Student: The target is a head-tail adaptor protein from Pseudomonadota, or possibly one domain of it, and the binder is an antibody Fv. How does the starting design sit?

Target: MTSPLAGLSRTIGSALSGIFFDAVLYRDAAAAGPNDWTPGAVTTTSYPCKALADAWSAYQIAGGMVAGSDAKVLILAASLSIEPQAGDRVTVRGETYALVSDGGSRPAVMGDPAKALWECRGRR

Starting design: VH: EVQLVESGGGLVQPGGSLRLSCAASGFTIDDVTIHWVRQSPGKGLEWVARIIPVFGLIRYADSVKGRFTISADTSKNTAYLQMNSLRAEDTAIYYCSRPDSNGNHGLAYWGQGTLVTVSS VL: DIQMTQSPILLSASVGDRVTITCRASQDIEDDLAWYQQRTNGSPRLLIYSATSLQSGVPSRFSGSRSGTDFTLTISSLQPEDIADYYCQQYWSLPWTFGAGTKVEIK

Predicted structure:
């Protein structure tokens, strides 16, 4: 008997879109400068996606794993054309979350093994 | 055909407990968000709790937090609402509901409801 | 919590009339508003989602509109089967909240 999670990884892109909300990921990048000593303009690129922001558990907050104001930001991988990274910002339902790391053992973004979902730490 | 069928309602004294069931058919509950919404003459329609079974993500209205527990059993394709420490103001018809799969979150499917009466 | 203020509470109209029900959100909810119909002894039925989008199977005489935080459900030509209670609901943030309802009746 296969686990329910195995079936989930085959269908996440289409079956779960109804759980997520319309969102936008923003990424800043410096354009290539006209030469090596002149920095290019900073541009912001927007990437539409499907996301869900929810609170971390009281246990995770009390244990110091995340700050109490941090959110768990889930991004449906099929809905986003790039991989999210620290420094990106995700706007969902009017709240913008900066994707952050704790500077140590807790990365800003974690992919699940099936690459169906990005689990991100978001800070408002 | 998508169906939701609530059961488990009844008459109970204050302080008592009931467990409501929401049996789903025509879809897998892991694919959707399941909501409990109740309706009473005094407060109208009131959102109670939500579970996203695939992720185990649960939220409660403040009025029921600590007293009610939402859960799901994917092997039975059924969601549950365990209601403890019931009060008169919990008297209502309880619906389970889910949104469409098209990415809007309007509650497109509702069961027929189950009546909970809390009275001494 | 976002409060949804719905008016009128009671609406009496004749068959064929244009009927308008309004709902105001206590804060910006963008387009995350739904309208429901509930007939006597029935469950709520989704009519409008995303403020303006007609749910499949709902007659085209129903429509929704938005101006800022003010939302409107319109029935362009009231029919006898439209006797029901009508509710707005925001799904912008939890807890999701409903308007108090509008009873529509035929005079």
């Amino acid at each position: 008997m296969t686990s329910p999670l195995a079936g989930l990884s085959r269908t996440i892109g289409s079956a779960l879109s109804g759980i997520f909300f319309d969102a936008v990921l923003y990424r800043d990048a410096a354009a290539a400068g006209p030469n090596d000593w002149t920095p290019g303009a900073v541009t912001t690129t927007s990437y539409p996606c499907k996301a869900l922001a929810d609170a971390w558990s009281a246990y995770q907050i009390a244990g110091g794993m995340v700050a109490g104001s941090d959110a768990k930001v889930l991004i449906l991988a099929a809905s986003l054309s790039i991989e999210p990274q620290a420094g990106d910002r995700v706007t969902v339902r009017g709240e913008t979350y900066a994707l952050v790391s704790d500077g140590g053992s807790r990365p800003a973004v974690m992919g699940d093994p099936a690459k169906a979902l990005w689990e991100c730490r978001g800070r408002r | 055909e998508v169906q939701l069928v609530e059961s488990g309602g009844g008459l109970v004294q204050p302080g008592g407990s009931l467990r409501l069931s929401c049996a789903a058919s025509g879809f897998t509950i892991d694919d959707v968000t399941i909501h409990w919404v109740r309706q009473s003459p005094g407060k109208g329609l009131e959102w109670v709790a939500r579970i996203i079974p695939v992720f185990g993500l649960i939220r409660y209205a403040d009025s029921v937090k600590g007293r009610f527990t939402i859960s799901a059993d994917t092997s039975k394709n059924t969601a549950y609402l365990q209601m403890n420490s019931l009060r008169a103001e919990d008297t209502a018809i309880y619906y389970c509901s889910r949104p469409d799969s098209n990415g809007n979150h309007g509650l497109a499917y509702w069961g027929q409801g189950t009546l909970v009466t809390v009275s001494s | 919590d976002i409060q949804m203020t719905q008016s009128p509470i009671l609406l009496s109209a004749s068959v064929g009339d244009r009927v308008t029900i309004t709902c105001r959100a206590s804060q910006d909810i963008e387009d995350d508003l739904a309208w429901y119909q509930q007939r006597t002894n029935g469950s709520p039925r989704l009519l409008i989602y995303s403020a303006t989008s007609l749910q499949s199977g709902v007659p085209s005489r129903f429509s929704g509109s938005r101006s800022g935080t003010d939302f409107t459900l319109t029935i362009s030509s009231l029919q006898p089967e439209d006797i029901a209670d009508y509710y707005c609901q925001q799904y912008w943030s939890l807890p999701w909240t409903f308007g108090a309802g509008t009873k529509v009746e035929i005079k």

Tutor: Mostly on its heavy chain. In CDR-H2, heavy Arg50 and Arg59 form salt bridges with target Asp54, heavy Ile52 rests on target Ile19, and heavy Phe55 lies against target Phe20, Leu74 and Leu117. In CDR-H3, heavy His105 covers target Ile19 and Phe21 and hydrogen-bonds to the Phe20 backbone, while heavy Ser101 bonds through backbone to target Ser17. Light Trp92 lies along target Arg93 and Gly94, with a backbone hydrogen bond to the arginine.

Numbering is sequential along each chain. All structures and binding effects here are model predictions, not experimental findings.

Student: What happens with heavy aspartate 30 to asparagine, serine 101 to glycine and histidine 105 to leucine?

Tutor: Predicted binding is greatly reduced, and the mutant has no reliable pose. Heavy Asp30 only grazes the target, but leucine cannot make the side-chain hydrogen bond of heavy His105, and glycine may loosen the loop. Any of them could contribute.

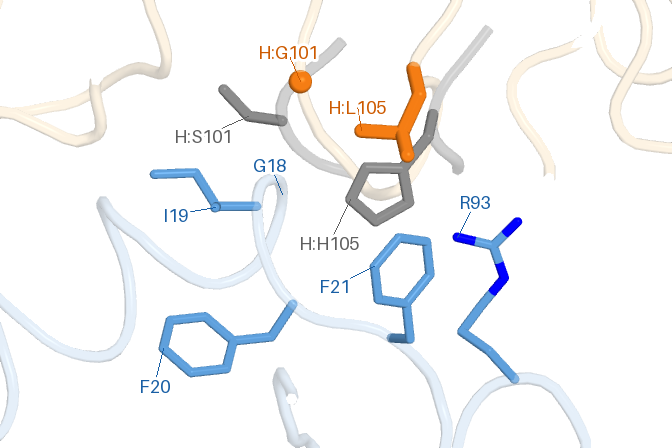
Heavy histidine 105 to leucine and serine 101 to glycine near target Ile19, Phe20 and Phe21, with old side chains gray, new ones orange and target residues blue. Only one of the repeated predictions is pictured each time, with dashes for its possible hydrogen bonds; only those that persist from model to model count as bonds in the text.

Student: And heavy serine 101 to leucine with histidine 105 to glutamate?

Tutor: This mutant also underperforms badly in silico, with no trustworthy placement. Glutamate would bring a charge against the oily target Ile19 and Phe21, and leucine adds bulk where serine approaches target Ser17.

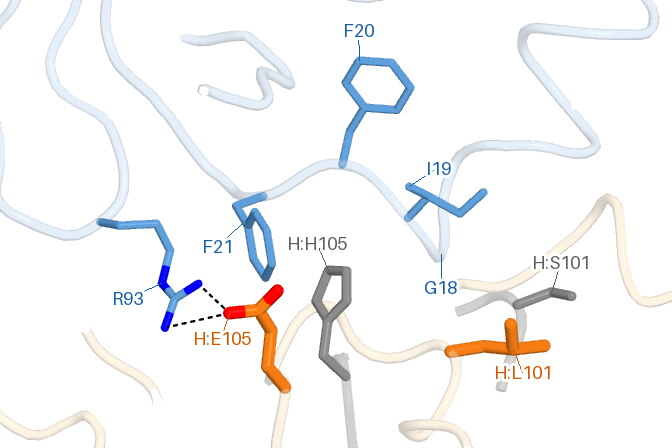
Heavy histidine 105 to glutamate and serine 101 to leucine near target Ile19, Phe20 and Phe21.

Student: How about heavy proline 99 to glycine and histidine 105 to serine?

Tutor: Predicted binding is reduced. Position 99 has no lasting contact either way, and the short heavy Ser105 loses the histidine's packing and hydrogen bond. Heavy Gly103 and Asn104 gain bonds to the backbone of target Phe20 and Asp22, respectively, but these apparently do not compensate.

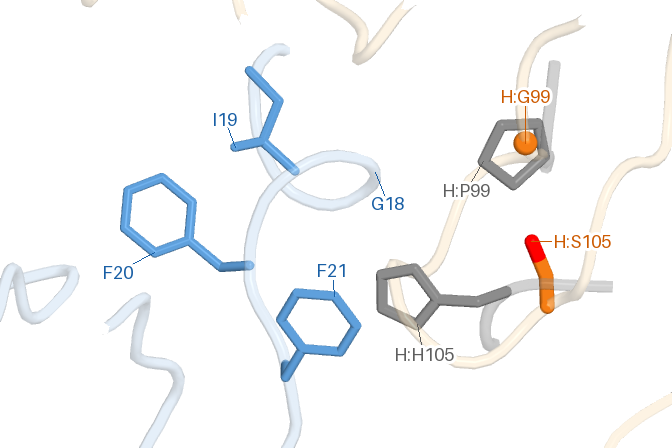
Heavy histidine 105 to serine and proline 99 to glycine beside target Ile19, Phe20 and Phe21.

Student: What do heavy arginine 59 to asparagine and glycine 103 to lysine do?

Tutor: They sharply reduce predicted binding and leave the pose uncertain. Asparagine cannot keep the salt bridge to target Asp54. Heavy Gly103 skims target Ser17, Gly18 and Phe20, where a lysine may not fit.

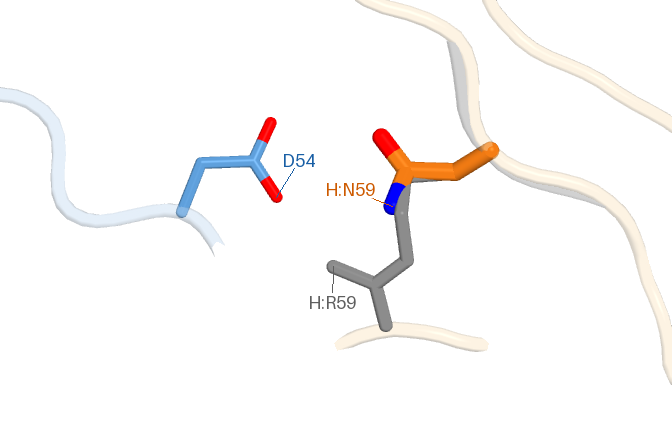
Heavy arginine 59 to asparagine near target Asp54, with the mutant overlaid on the earlier pose.

Student: Suppose we combine heavy threonine 33 to isoleucine, light aspartate 31 to asparagine and light tryptophan 92 to leucine?

Tutor: Predicted binding is essentially unchanged, so the start remains the running best. In CDR-H1, heavy Ile33 packs against target Ile19 and Phe21, where threonine only brushed Ile19. Light Leu92 keeps the contacts with target Arg93 but loses Gly94, and light 31 stays off the target. A gain and a loss may cancel.

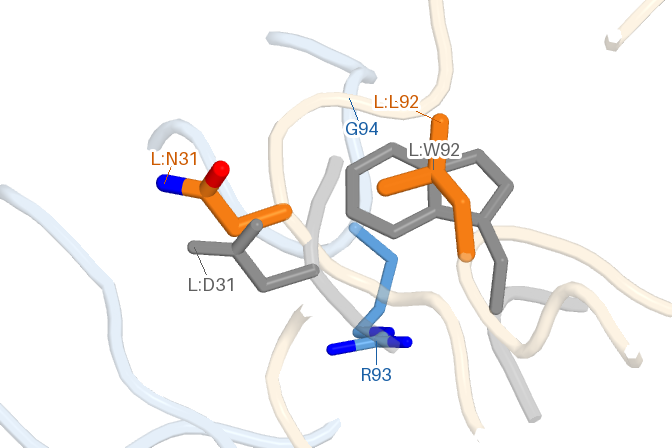
Light tryptophan 92 to leucine and aspartate 31 to asparagine, with target Arg93 and Gly94.

Student: What about heavy isoleucine 52 to leucine and light tyrosine 91 to phenylalanine?

Tutor: The mutant underperforms by a wide margin in silico and has no dependable pose. Leucine branches differently and may fit target Ile19 less well, while light Tyr91, at the fringe of target Arg93, loses its hydroxyl. The contacts do not really explain so large a drop.

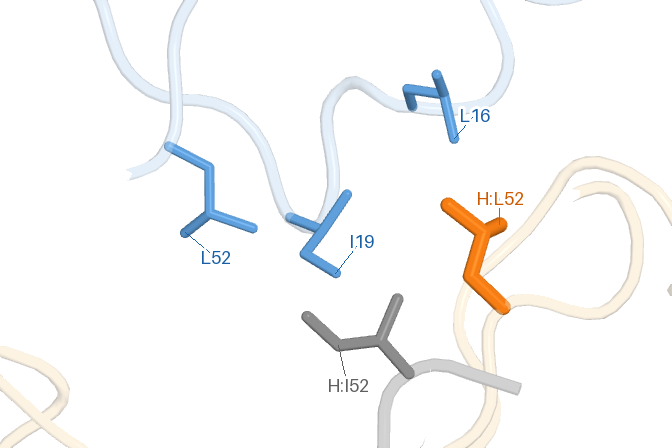
Heavy isoleucine 52 to leucine near target Leu16, Ile19 and Leu52.

Student: And heavy arginine 50 to glutamate with light tryptophan 96 to tyrosine?

Tutor: This pair outperforms the start in silico and becomes the running best. The pose shifts, and heavy 50 trades its salt bridge with target Asp54 for one with target Arg93. Light Tyr96 hydrogen-bonds to that same arginine, whereas the tryptophan had no steady partner. Light Leu94 takes over packing against Arg93 as light Trp92 lets go of it, and heavy Phe55 reaches target Leu8. Surrounding the arginine with complementary groups plausibly explains the gain, though neither substitution is isolated.

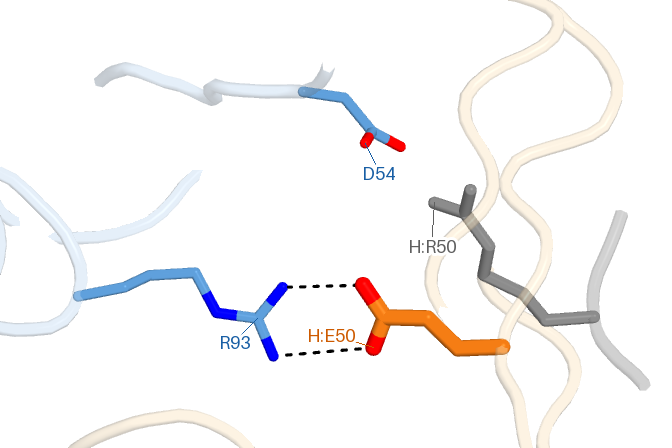
Heavy arginine 50 to glutamate, with target Asp54 and Arg93.

Student: From there, what about heavy leucine 57 to lysine and histidine 105 to methionine?

Tutor: Predicted binding is heavily reduced, with no credible pose. Heavy Leu57 lies against target Leu52 and Asp54; lysine might suit the aspartate, but is a poor partner for the leucine. Methionine lacks the histidine's ring and hydrogen-bond donor.

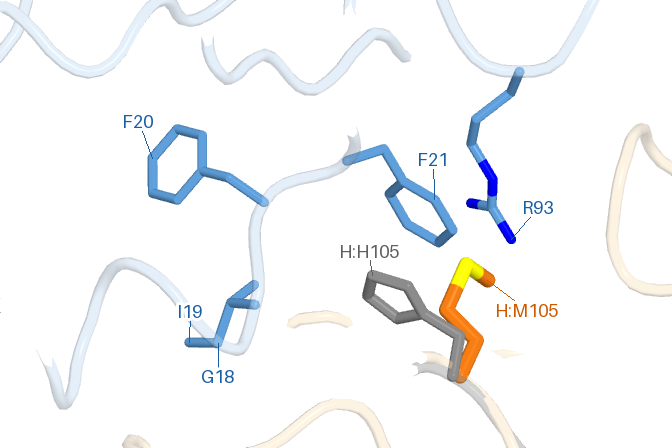
Heavy histidine 105 to methionine near target Ile19, Phe20 and Phe21, with the mutant overlaid on the earlier pose.

Student: How do heavy aspartate 30 to glutamate, heavy phenylalanine 55 to tyrosine and light tyrosine 91 to serine fare?

Tutor: They underperform the running best in silico. There, heavy Asp30 has a salt bridge with target Arg10, which the longer glutamate loses. Heavy Tyr55 keeps target Phe20, Leu52, Leu74 and Leu117 but gives up Leu8 and Ile19, perhaps because a hydroxyl sits poorly in that hydrophobic patch. Light 91 has no persistent contact before or after.

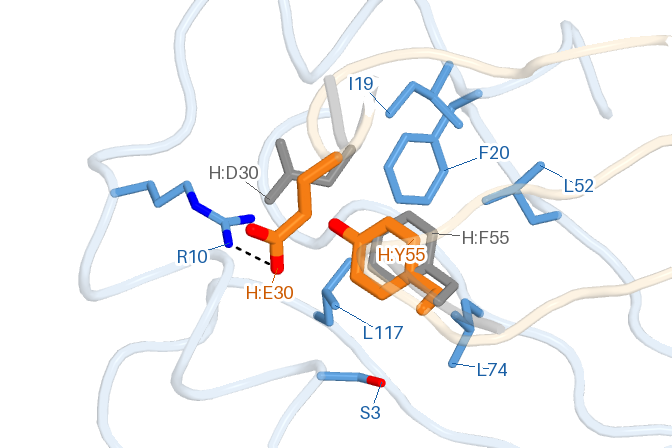
Heavy phenylalanine 55 to tyrosine and aspartate 30 to glutamate, with target Arg10, Ile19, Phe20, Leu52, Leu74 and Leu117.

Student: What follows from heavy threonine 33 to lysine and isoleucine 58 to leucine?

Tutor: Predicted binding is much reduced, and the pose is unresolved. Heavy 33 borders target Ile19, an unwelcoming neighbor for a charge. Heavy Ile58 does not engage the target, so any effect there is probably indirect.

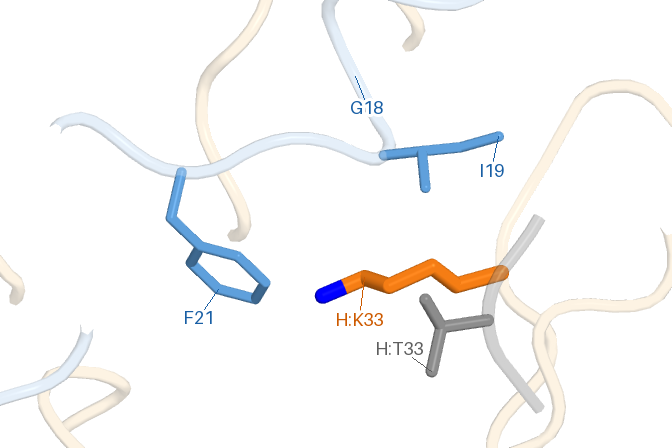
Heavy threonine 33 to lysine near target Gly18, Ile19 and Phe21.

Student: And heavy threonine 33 to isoleucine with aspartate 100 to glutamate?

Tutor: Predicted binding is improved, and both substitutions join the running best. Isoleucine keeps threonine's branched shape but replaces the hydroxyl with hydrocarbon, turning a glancing touch into packing on target Ile19 and Phe21. Heavy 100 makes no steady contact in either form. Ile33 is the likelier cause, although the earlier mutant carrying it showed no net gain.

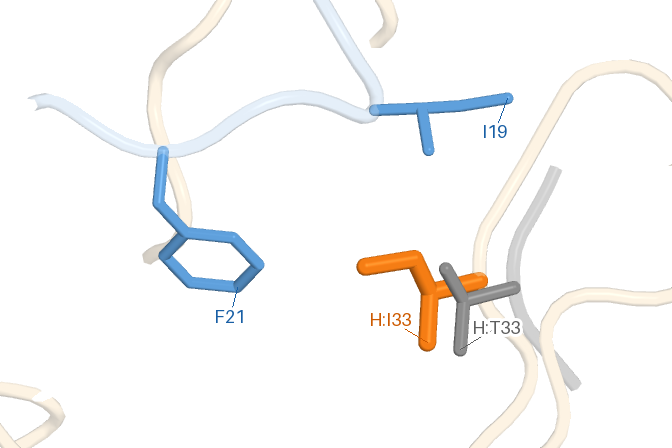
Heavy threonine 33 to isoleucine beside target Ile19 and Phe21.

Student: What about heavy leucine 57 to isoleucine, light glutamate 30 to serine and light tryptophan 92 to tyrosine?

Tutor: The mutant outperforms the running best in silico and replaces it. Heavy 57 still meets target Leu52 and Asp54, light 92 still rests on target Gly94, and light 30 stays clear. The visible addition is a hydrogen bond from heavy Arg59 to the backbone of target Ala53. The neighboring isoleucine might help position it, but the contacts cannot assign credit.

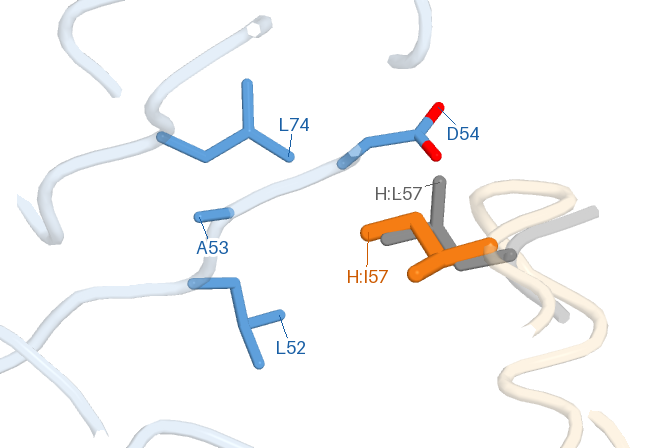
Heavy leucine 57 to isoleucine near target Leu52, Ala53, Asp54 and Leu74.

Student: How about heavy glutamate 50 to aspartate, phenylalanine 55 to leucine and serine 101 to valine?

Tutor: Predicted binding is drastically reduced, and no convincing pose emerges. Aspartate may be too short to reach target Arg93. Leucine may underfill the patch around heavy Phe55, which now includes target Leu5. Valine adds bulk where serine just brushes target Gly18.

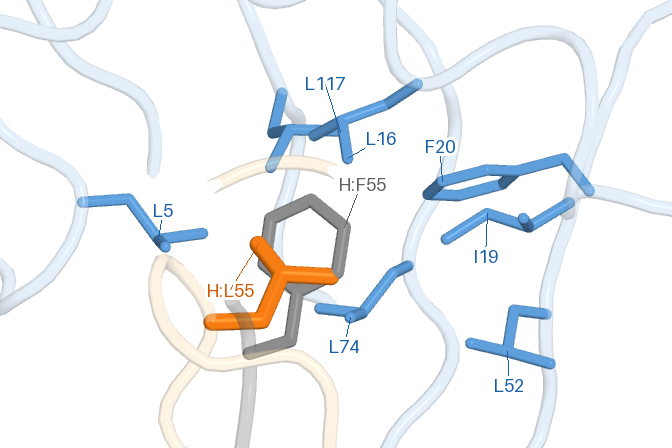
Heavy phenylalanine 55 to leucine among target Leu5, Ile19, Phe20, Leu52, Leu74 and Leu117.

Student: And heavy glutamate 50 to glutamine with light leucine 94 to glutamine?

Tutor: This mutant underperforms severely in silico. Neutral heavy Gln50 loses the salt bridge to target Arg93, and light Gln94 only grazes the arginine that leucine packed against. Heavy Arg59 regains its salt bridge with target Asp54, apparently too little to offset the loosened hold on Arg93.

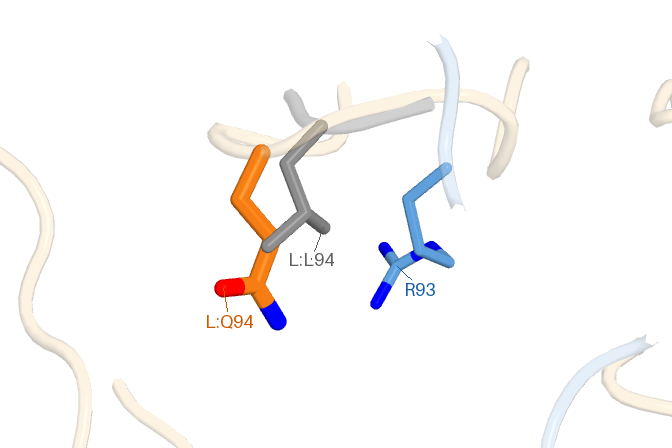
Light leucine 94 to glutamine beside target Arg93.

Student: Which design is best overall?

Tutor: The one carrying heavy Ile33, Glu50, Ile57 and Glu100 with light Ser30, Tyr92 and Tyr96. It far outperforms the start in silico, although its predicted interface is only moderately confident.

Final design: VH: EVQLVESGGGLVQPGGSLRLSCAASGFTIDDVIIHWVRQSPGKGLEWVAEIIPVFGIIRYADSVKGRFTISADTSKNTAYLQMNSLRAEDTAIYYCSRPESNGNHGLAYWGQGTLVTVSS VL: DIQMTQSPILLSASVGDRVTITCRASQDISDDLAWYQQRTNGSPRLLIYSATSLQSGVPSRFSGSRSGTDFTLTISSLQPEDIADYYCQQYYSLPYTFGAGTKVEIK

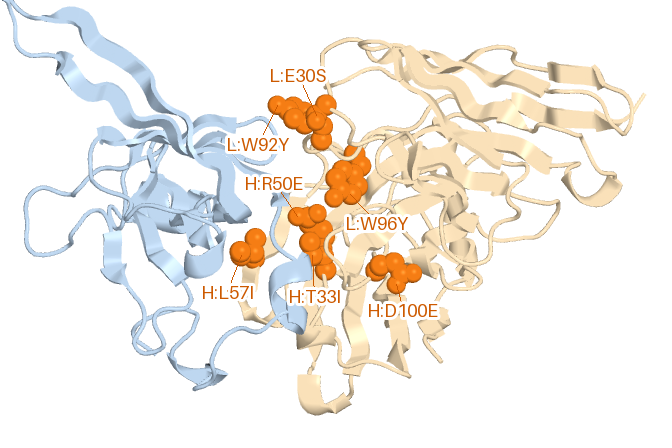
The whole final complex, with the target pale blue, the binder pale orange and side chains that differ from the start as orange spheres.

Student: So what does this target want from a binder?

Tutor: The predictions favor hydrophobic cover for the target's patch around Ile19, Phe20, Phe21, Leu52, Leu74 and Leu117. That means phenylalanine at heavy 55, isoleucine at heavy 33, 52 and 57, and histidine at heavy 105, which both packs and hydrogen-bonds. For target Arg93, they favor a glutamate at heavy 50, a tyrosine hydroxyl at light 96 and leucine packing at light 94. At the edges, heavy Arg59 bonds to the target backbone and light Tyr92 covers target Gly94.

They argue against putting charges on the hydrophobic patch, replacing heavy His105 or Phe55, and shortening or neutralizing heavy Glu50. Since every mutant combines substitutions, these single-position preferences remain inferences.